An exposed arginine on a helix stands out at this site: it offers a long, positively charged side chain to any binder that settles there. The protein is bacterial 7-cyano-7-deazaguanine synthase, which takes part in making the modified base queuosine. Its sequence, which may be one domain of the whole protein, is: MTPSEQVLEENRGYVSQFPKNKKVVMIVSGGLDSIATSARLMEEFDMEIFPLHIHRGQTNTNAEHNAVKFFTDYFQERYGKDKFHTPQMITVNVPPTEFKKDLLPYTKVKGHPMRDPVMHLLGVEYAVAVSQTSDQPVKTVYCAIVPEDYFPHSSLDGLRANTVSTCINMGDWDWQISSPNIDPFLSTPFGKKEEIAWCMERQIPIGKTISCNEASEKTNHLACGLCKSCFRRHTAFTNLGFEDPTEYYEKPHFEQFL

That arginine is R232. Near it on the helices lie K193 and K228, also positive, along with the acidic E194. A loop from P147 to P152 adds a different surface, with the charge of E148 and the aromatic rings of Y150 and F151. The binder is a nanobody, a single antibody domain that makes most of its contacts through three loops, CDR1, CDR2 and CDR3. It starts as: EVQLVESGGGLVQAGGSLRLSCAASGFSISRSHPYWYRQAPGKEREWVAAIYIGGSTSYADSVKGRFTISRDNSKNTVYLQMNSLKPEDTAVYYCNVDHIIEEGDYDTYWGQGTQVTVSS

This is the structural model for those sequences.
């Protein structure tokens, strides 16, 4: 039990648990992890999701937005509008645009400073807003961090520390910030291979999720079929024995990566 | 030159144990997500186990409780301890590693495989 987990246990009697009222805010990006995690939360754990989608200044912003719209319709049809609410959309650059070019060098080891905690705290603010119109308070914020994530700000320790900070700053020990994919109190580890297999077995159309960083007006917001991210996505499906369900702008060409 | 070399396969009776090794060269296993896959004759390749850069592990349902993935960063080597082996575990076992270059960017490597045969 880590120091942050000890603080949570001492102040509230538990480290992490699915909320009894089953209401959660979910940070949704339109990528595989957020879509798979949302589906699993609803189907396997019976959660009611208040999705938050943050336009954070990335190149594929519109492709992600389109994916979120598609999966909103899909999840509302499959699980019900009372299980997957219409997403709240906000625009907040993370990091701020003023910092990106000359002040915040991209680091291969640590990533962009504090990116995930900033996004999670925006989730806390949305949970407060939802609580004003919900018959029960929403005090749980989930994200789709997976075991493959390795930056400190994308870690279980980071989630625990951010939970403690939120509880103290809100004066309320019921707050939770976590990911069901890495939190051992919620579930066994659930990485990209499990996500793909789980979704494909259930015929969830994860081919509509976005992994391509080059998806833009030039590709009609589809995966380009030419970049390293598209190659890795393609091989993730084929290595598991699935036909790649991704819709590409052009027929995929990956010879340069073989 | 990057290489993954599996070893430790062989013939074993049902209920027995084997330990597979995957020795990596040309990159550091410490910055990676190692996996084990297997492929039985006439079947598609299937994922068996993962050990993530943070140290957490996951397993296919068919091997949970019997197989253990681990790594030794000082030897640049990944292991698969296989206990309580069954005839249906008979397969070529492959080491597969996602070597992390930077956020969202990695290279994927495969070994040549090692045969495991479990007799009744």
């Amino acid at each position: 039990m880590t120091p942050s987990e000890q603080v949570l246990e001492e102040n509230r009697g538990y480290v992490s648990q699915f909320p009894k009222n089953k209401k959660v805010v979910m940070i949704v990006s339109g990528g595989l992890d957020s879509i798979a995690t949302s589906a699993r939360l609803m189907e396997e754990f019976d959660m009611e999701i208040f999705p938050l989608h943050i336009h954070r200044g990335q190149t594929n912003t519109n492709a992600e937005h389109n994916a979120v719209k598609f999966f909103t319709d899909y999840f509302q049809e499959r699980y019900g509008k009372d299980k997957f609410h219409t997403p709240q959309m906000i625009t907040v650059n993370v990091p701020p645009t003023e910092f990106k070019k000359d002040l915040l060098p991209y680091t291969k080891v640590k990533g962009h400073p504090m990116r995930d905690p900033v996004m999670h705290l925006l989730g806390v603010e949305y949970a407060v807003a939802v609580s004003q119109t919900s018959d029960q308070p929403v005090k749980t914020v989930y994200c789709a961090i997976v075991p493959e994530d390795y930056f400190p700000h994308s870690s279980l320790d980071g989630l625990r520390a951010n939970t403690v900070s939120t509880c103290i700053n809100m004066g309320d020990w019921d707050w939770q910030i976590s990911s069901p994919n890495i939190d051992p109190f919620l579930s066994t580890p659930f990485g990209k291979k499990e996500e793909i297999a789980w979704c494909m077995e259930r015929q969830i159309p994860i081919g509509k999720t976005i992994s391509c960083n080059e998806a833009s007006e030039k590709t009609n917001h589809l995966a380009c079929g030419l970049c390293k991210s598209c190659f890795r996505r393609h091989t993730a499906f084929t290595n598991l024995g699935f036909e790649d369900p991704t819709e590409y702008y052009e027929k995929p060409h990956f010879e340069q990566f073989l | 030159e990057v290489q993954l070399v599996e070893s430790g396969g062989g013939l074993v009776q049902a209920g027995g144990s084997l330990r597979l090794s995957c020795a990596a060269s040309g990159f550091s296993i410490s910055r990676s997500h190692p996996y084990w896959y297997r492929q039985a004759p006439g079947k598609e390749r299937e994922w068996v186990a993962a050990i993530y850069i943070g140290g957490s592990t996951s397993y296919a349902d068919s091997v949970k409780g019997r197989f253990t993935i681990s790594r030794d960063n000082s030897k640049n080597t990944v292991y698969l301890q296989m206990n309580s082996l069954k005839p249906e575990d008979t397969a070529v076992y492959y080491c597969n590693v996602d070597h992390i270059i930077e956020e969202g960017d990695y290279d994927t490597y495969w070994g040549q495989g090692t045969q495991v045969t479990v007799s009744s």

Numbering is sequential along each chain, not an antibody scheme. All the structures and binding effects described here are computed predictions; none has been measured. In the starting model, CDR1 and CDR2 cover K193, E194 and the P147 loop, while acidic CDR3 residues face K228 and R232.

The first variant carries two CDR3 mutations, E to D at position 102 and G to K at position 104. It is superior by the score and becomes the best design so far. Binder E102 lies against target Y106 and K108 and makes a backbone hydrogen bond to Y150; D102 keeps the first two neighbors but swaps that bond for one to target Y106. K104 holds the same backbone hydrogen bond to R232 that G104 makes. The shorter acid may suit this spot, but the mutations arrive together and neither can be credited alone.

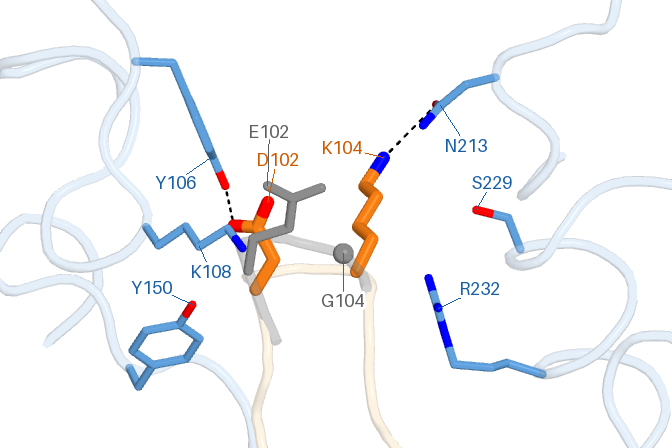
Mutations E102D and G104K, with the old side chains in gray, the new ones in orange, and target residues including Y106, K108 and R232 in blue. These views use one predicted model apiece and draw its polar contacts as dashes; the description keeps to bonds found in a majority of the models.

The next variant combines I to T at position 53, S to T at position 58 and I to A at position 101. It ranks far lower, so the best design so far stands. Before the change, I53 rests on Y150, S58 hydrogen-bonds to E194, and I101 only grazes K108. Afterwards the model cannot place the binder reliably, so there are no new contacts to read. Loss of greasy surface at 53 and 101 is a possible cause, though the trio cannot be separated.

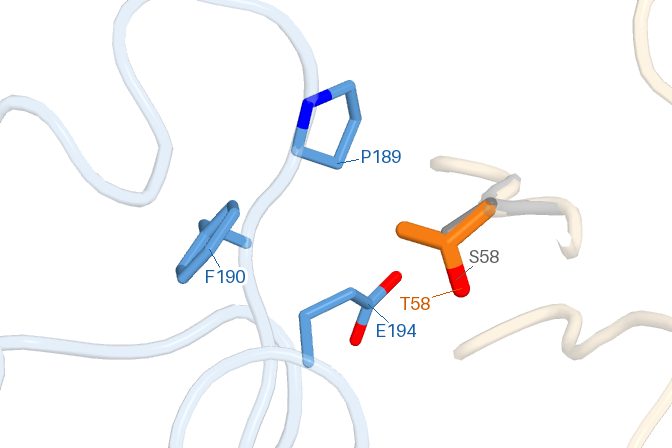
Mutation S58T, with the variant laid onto the earlier design's pose near target residues P189, F190 and E194.

Now a single mutation in CDR2: Y to S at position 52. This variant is far inferior by the score and is not carried forward. Y52 lies across P147 and E148 and hydrogen-bonds to E194. Serine can still form hydrogen bonds but has no ring, and the predicted placement becomes unreliable. The likely reason is the lost aromatic surface, and here no other mutation shares the blame.

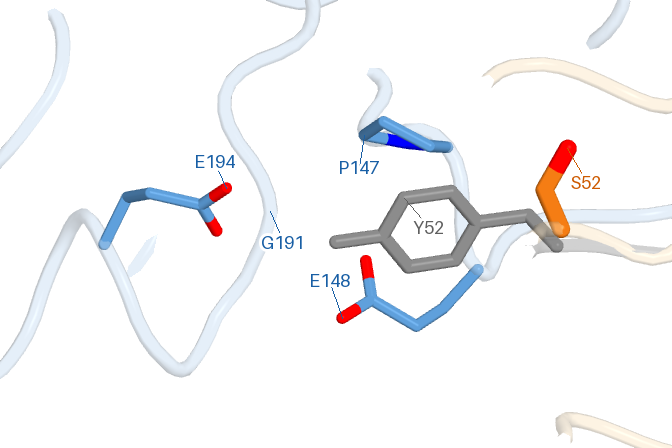
Mutation Y52S, with the variant laid onto the earlier design's pose beside target residues P147, E148, G191 and E194.

Another variant brings together Y to A at position 35, Y to N at position 52 and Y to F at position 106. Its rank is far lower, and the best design so far is unchanged. Y35 sits against K193, Y52 covers P147 and E148, and binder Y106 lies on R232. No dependable pose remains. Two of the three mutations remove a ring outright, which probably hurts, but their shares cannot be told apart.

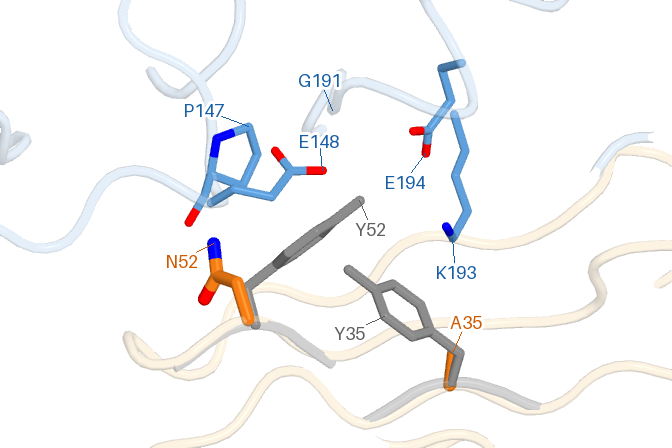
Mutations Y52N and Y35A, with the variant laid onto the earlier design's pose near target residues P147, E148, K193 and E194.

Position 52 changes again, Y to R, together with D to G at position 102. By the score this variant is far inferior, and it is dropped. An arginine near E148 and E194 might look attractive on charge alone, yet the model finds no settled arrangement. Glycine at 102 also removes the side chain that bonds to target Y106, so this pair leaves open which mutation does the damage.

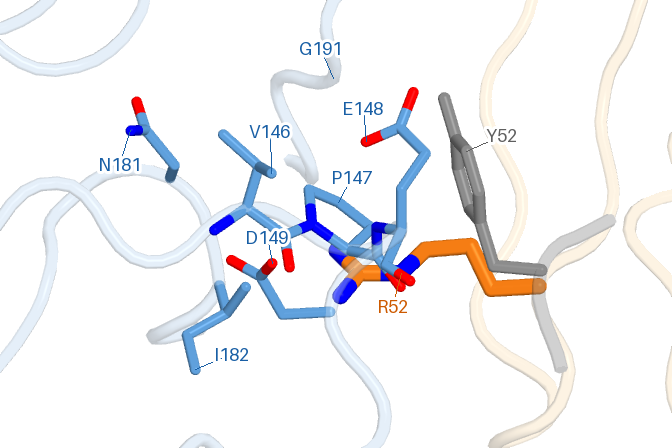
Mutation Y52R, with the variant laid onto the earlier design's pose near target residues P147, E148, D149 and G191.

The following variant has P to M at position 34, G to R at position 54 and H to D at position 99. It ranks far higher and becomes the best design so far. G54 has no steady contact with the target; R54 reaches the P147 loop, where its side chain hydrogen-bonds to the backbone of D149, Y150 and F151 and lies against Y150 and S155. M34 touches nothing steadily and D99 only brushes Y150.

The whole binder also shifts. D98 gains a backbone hydrogen bond to R232 and I101 settles on V109 and Y150, while Y37 loses its bond to K193, Y52 its bond to E194, and I100 its contact with Y150. The new arginine contacts are the most visible gain and a plausible reason for the rise, but the mutations are not isolated.

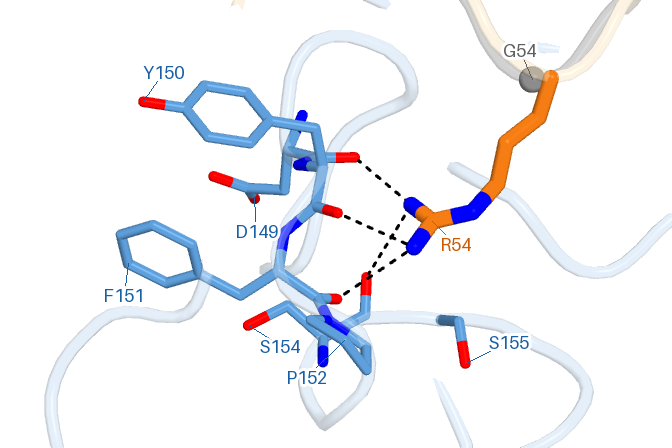
Mutation G54R, with target residues D149, Y150, F151, P152, S154 and S155.

From this new design, a variant takes Y to N at position 35, R to W at position 54 and I to V at position 100. It is far inferior by the score, so R54 and its companions stay. Tryptophan is large and aromatic but carries no positive charge, and it cannot match arginine's set of hydrogen bonds to the loop backbone. N35 also gives up the ring over K193. With no trustworthy pose, the causes stay entangled.

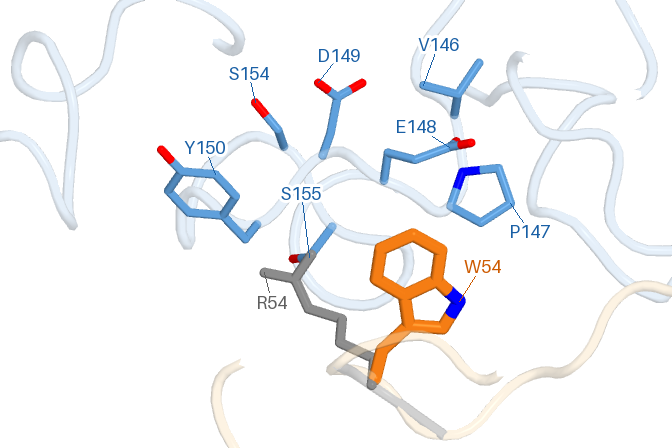
Mutation R54W, with the variant laid onto the earlier design's pose near target residues E148, D149, Y150 and S155.

Y to R at position 52 returns, this time alone. The variant ranks far lower and is set aside. In the current pose Y52 no longer bonds to E194; it simply covers P147 and E148. Removing it still costs the model its confident placement. That suggests the ring's contact surface matters here, and that positive charge is no substitute.

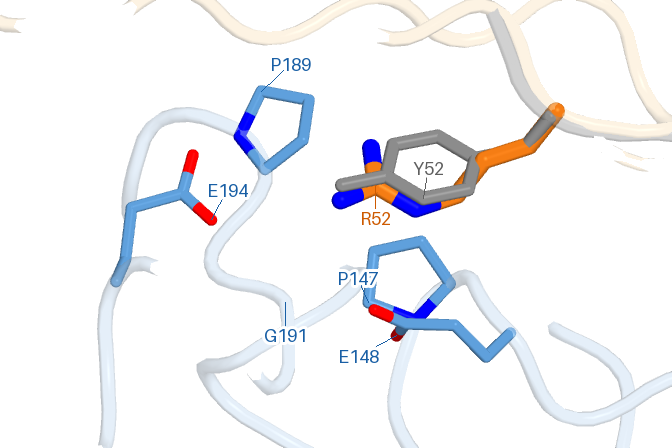
Mutation Y52R, with the variant laid onto the earlier design's pose beside target residues P147, E148, P189, G191 and E194.

Three mutations come next: M to P at position 34, D to Y at position 99 and K to G at position 104. This variant is inferior by the score, though not drastically, and the best design so far holds. The pose shifts again. Y37 regains its bond to K193, Y52 its bond to E194, and I100 its contact with Y150. In exchange, D98 loses both its backbone hydrogen bond and its salt bridge to R232, and I101 leaves V109. The loss of D98's charge pairing may outweigh the gains, but no single mutation can be held responsible.

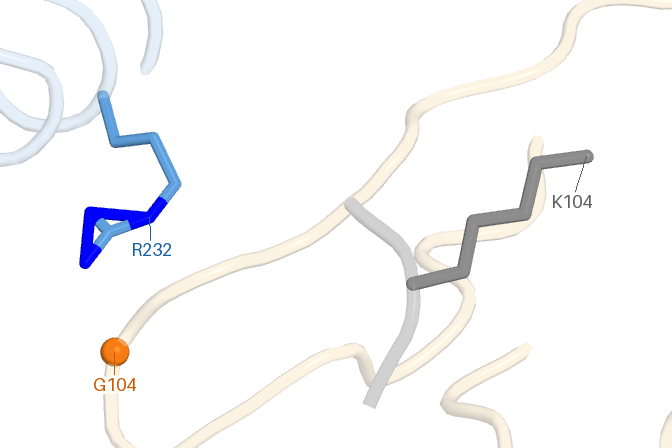
Mutation K104G, with the old binder laid onto the new pose near target residue R232.

Y to I at position 52 is paired with D to N at position 99 in the next variant, which ranks far lower and is not kept. Isoleucine is greasy but not aromatic, and asparagine drops an acid close to a positively charged surface. The predicted pose is again unreliable. The result agrees with a need for an aromatic ring at 52, without proving it, because D99 changes too.

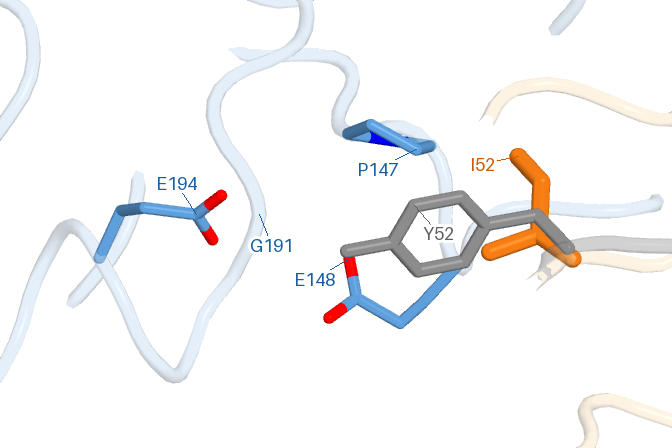
Mutation Y52I, with the variant laid onto the earlier design's pose beside target residues P147, E148, G191 and E194.

A lone mutation, R to K at position 54, tests the CDR2 arginine directly. The variant is inferior by the score, and R54 remains. Lysine keeps the positive charge and still rests on Y150, but the hydrogen bonds to the backbone of D149, Y150 and F151 disappear, as does the contact with S155. I101 also loses V109. Charge alone therefore seems insufficient; arginine's greater capacity for hydrogen bonding probably counts.

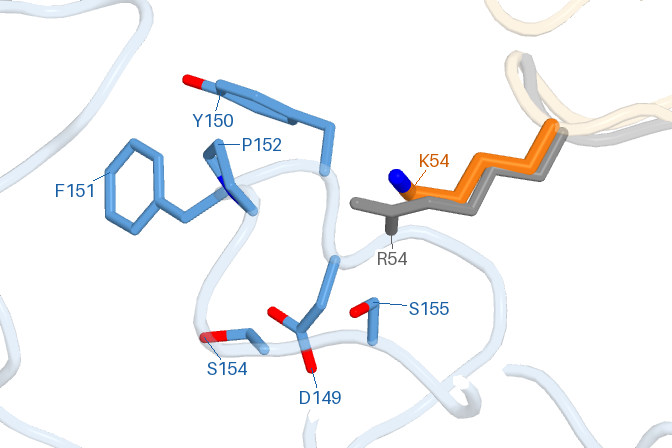
Mutation R54K, with target residues D149, Y150, F151, P152, S154 and S155.

CDR1 is next, with I to V at position 29, R to N at position 31 and H to N at position 33. This variant ranks far lower and is rejected. Surprisingly, N33 keeps H33's contacts with E148, including the side chain's bond to its backbone. R31 gives up only a glancing touch on V109. Farther off, D98 trades R232 for K193 and K104 loses its backbone bond to K108. These changes may contribute, but the contacts do not fully explain so large a fall.

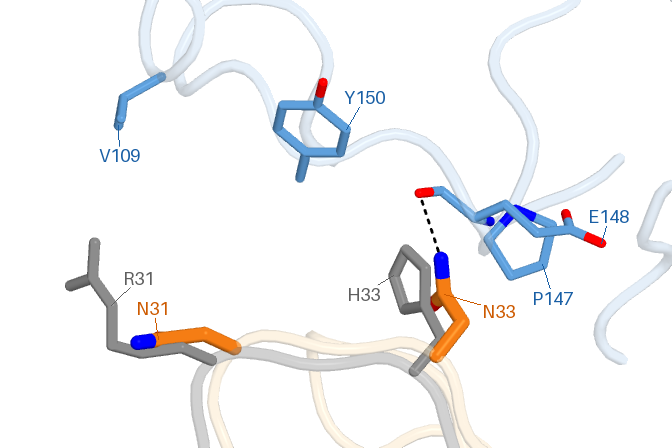
Mutations H33N and R31N, with target residues V109, P147, E148 and Y150.

In another variant, Y to Q at position 52 joins D to L at position 98. It is far inferior by the score, leaving the best design so far in place. Glutamine is polar but has no ring, and leucine cannot form D98's salt bridge with R232. Either loss could plausibly unsettle the binder, and no reliable pose is left to decide between them.

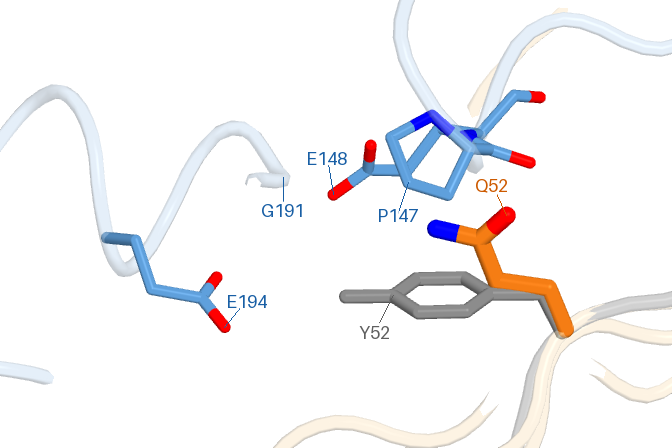
Mutation Y52Q, with the variant laid onto the earlier design's pose beside target residues P147, E148, G191 and E194.

H to R at position 33, D to Y at position 98 and I to V at position 101 form the next variant. It also ranks far lower and goes no further. H33 contacts E148, D98 pairs with R232, and I101 sits on V109 and Y150. Tyrosine at 98 lacks the negative charge that suits R232, a likely handicap, but the three effects cannot be disentangled in a model without a confident pose.

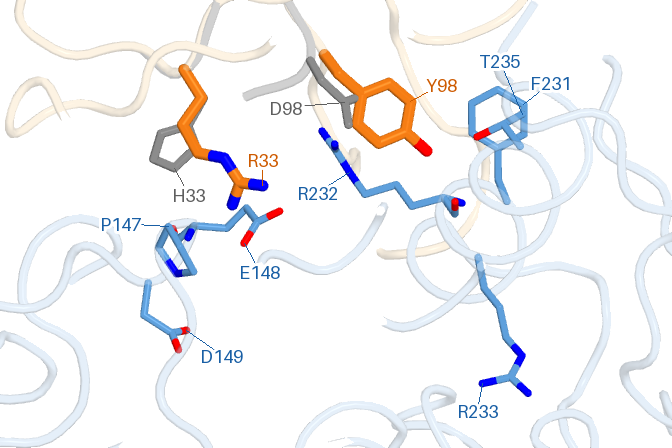
Mutations H33R and D98Y, with the variant laid onto the earlier design's pose near target residues P147, E148, R232 and T235.

Finally, T to Q at position 108 stands alone, near the end of CDR3. The variant is superior by the score and becomes the best design so far. T108 only skims R232, whereas Q108 hydrogen-bonds to T235 and N239 and rests on T235. Nearby, D99 gains a salt bridge with K108 and lies on R232, and I100 gains a backbone bond to K108, while I101 lets go of V109. Glutamine's longer polar side chain probably suits this polar stretch of helix.

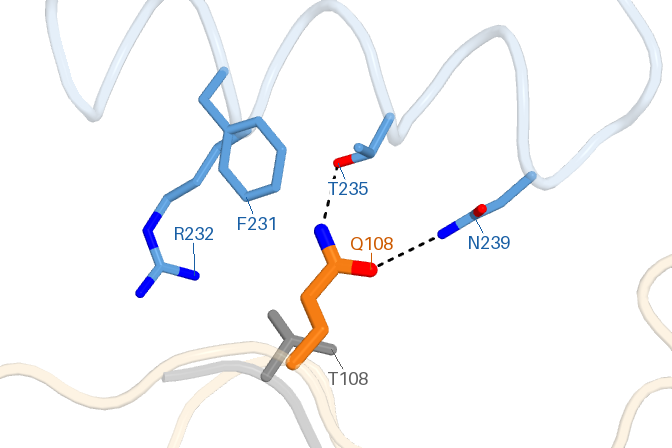
Mutation T108Q, with target residues F231, R232, T235 and N239.

This is the overall best design, and it ranks far higher than the start, with a confidently predicted interface: EVQLVESGGGLVQAGGSLRLSCAASGFSISRSHMYWYRQAPGKEREWVAAIYIRGSTSYADSVKGRFTISRDNSKNTVYLQMNSLKPEDTAVYYCNVDDIIDEKDYDQYWGQGTQVTVSS

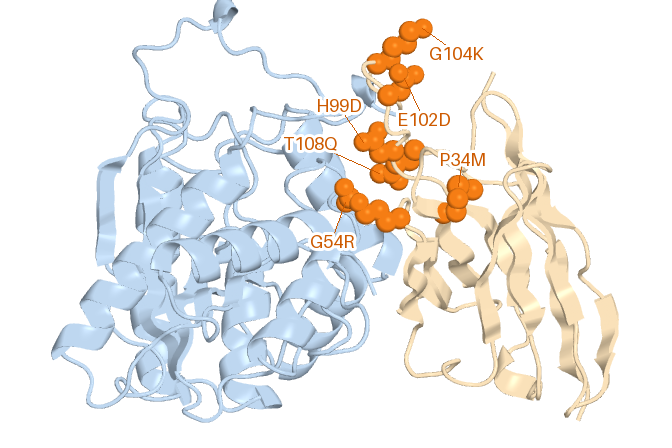
The whole final complex, with the target in pale blue, the binder in pale orange, and the side chains that differ from the start as orange spheres.

Taken together, the predictions favor a binder that grips both the P147 loop and the positive helices. Position 52 wants its tyrosine: serine and arginine fail there even alone, and asparagine, isoleucine and glutamine fail in company, so neither polarity, charge nor grease seems to replace the ring. Position 54 favors arginine, which can bond to the loop's backbone; lysine is weaker in the model, and tryptophan falls far behind in a mixed variant.

Facing K193, K108 and R232, acids at 98 and 99 look well suited, and variants that neutralize them rank lower, always alongside other mutations. At 108, a polar side chain long enough to reach T235 and N239 is favored. Tyrosine at 35 and histidine at 33 are best kept, though their individual worth is untested. The predictions advise against stripping the ring from 52, swapping R54, or changing several contact residues at once, which also hides the cause of any failure.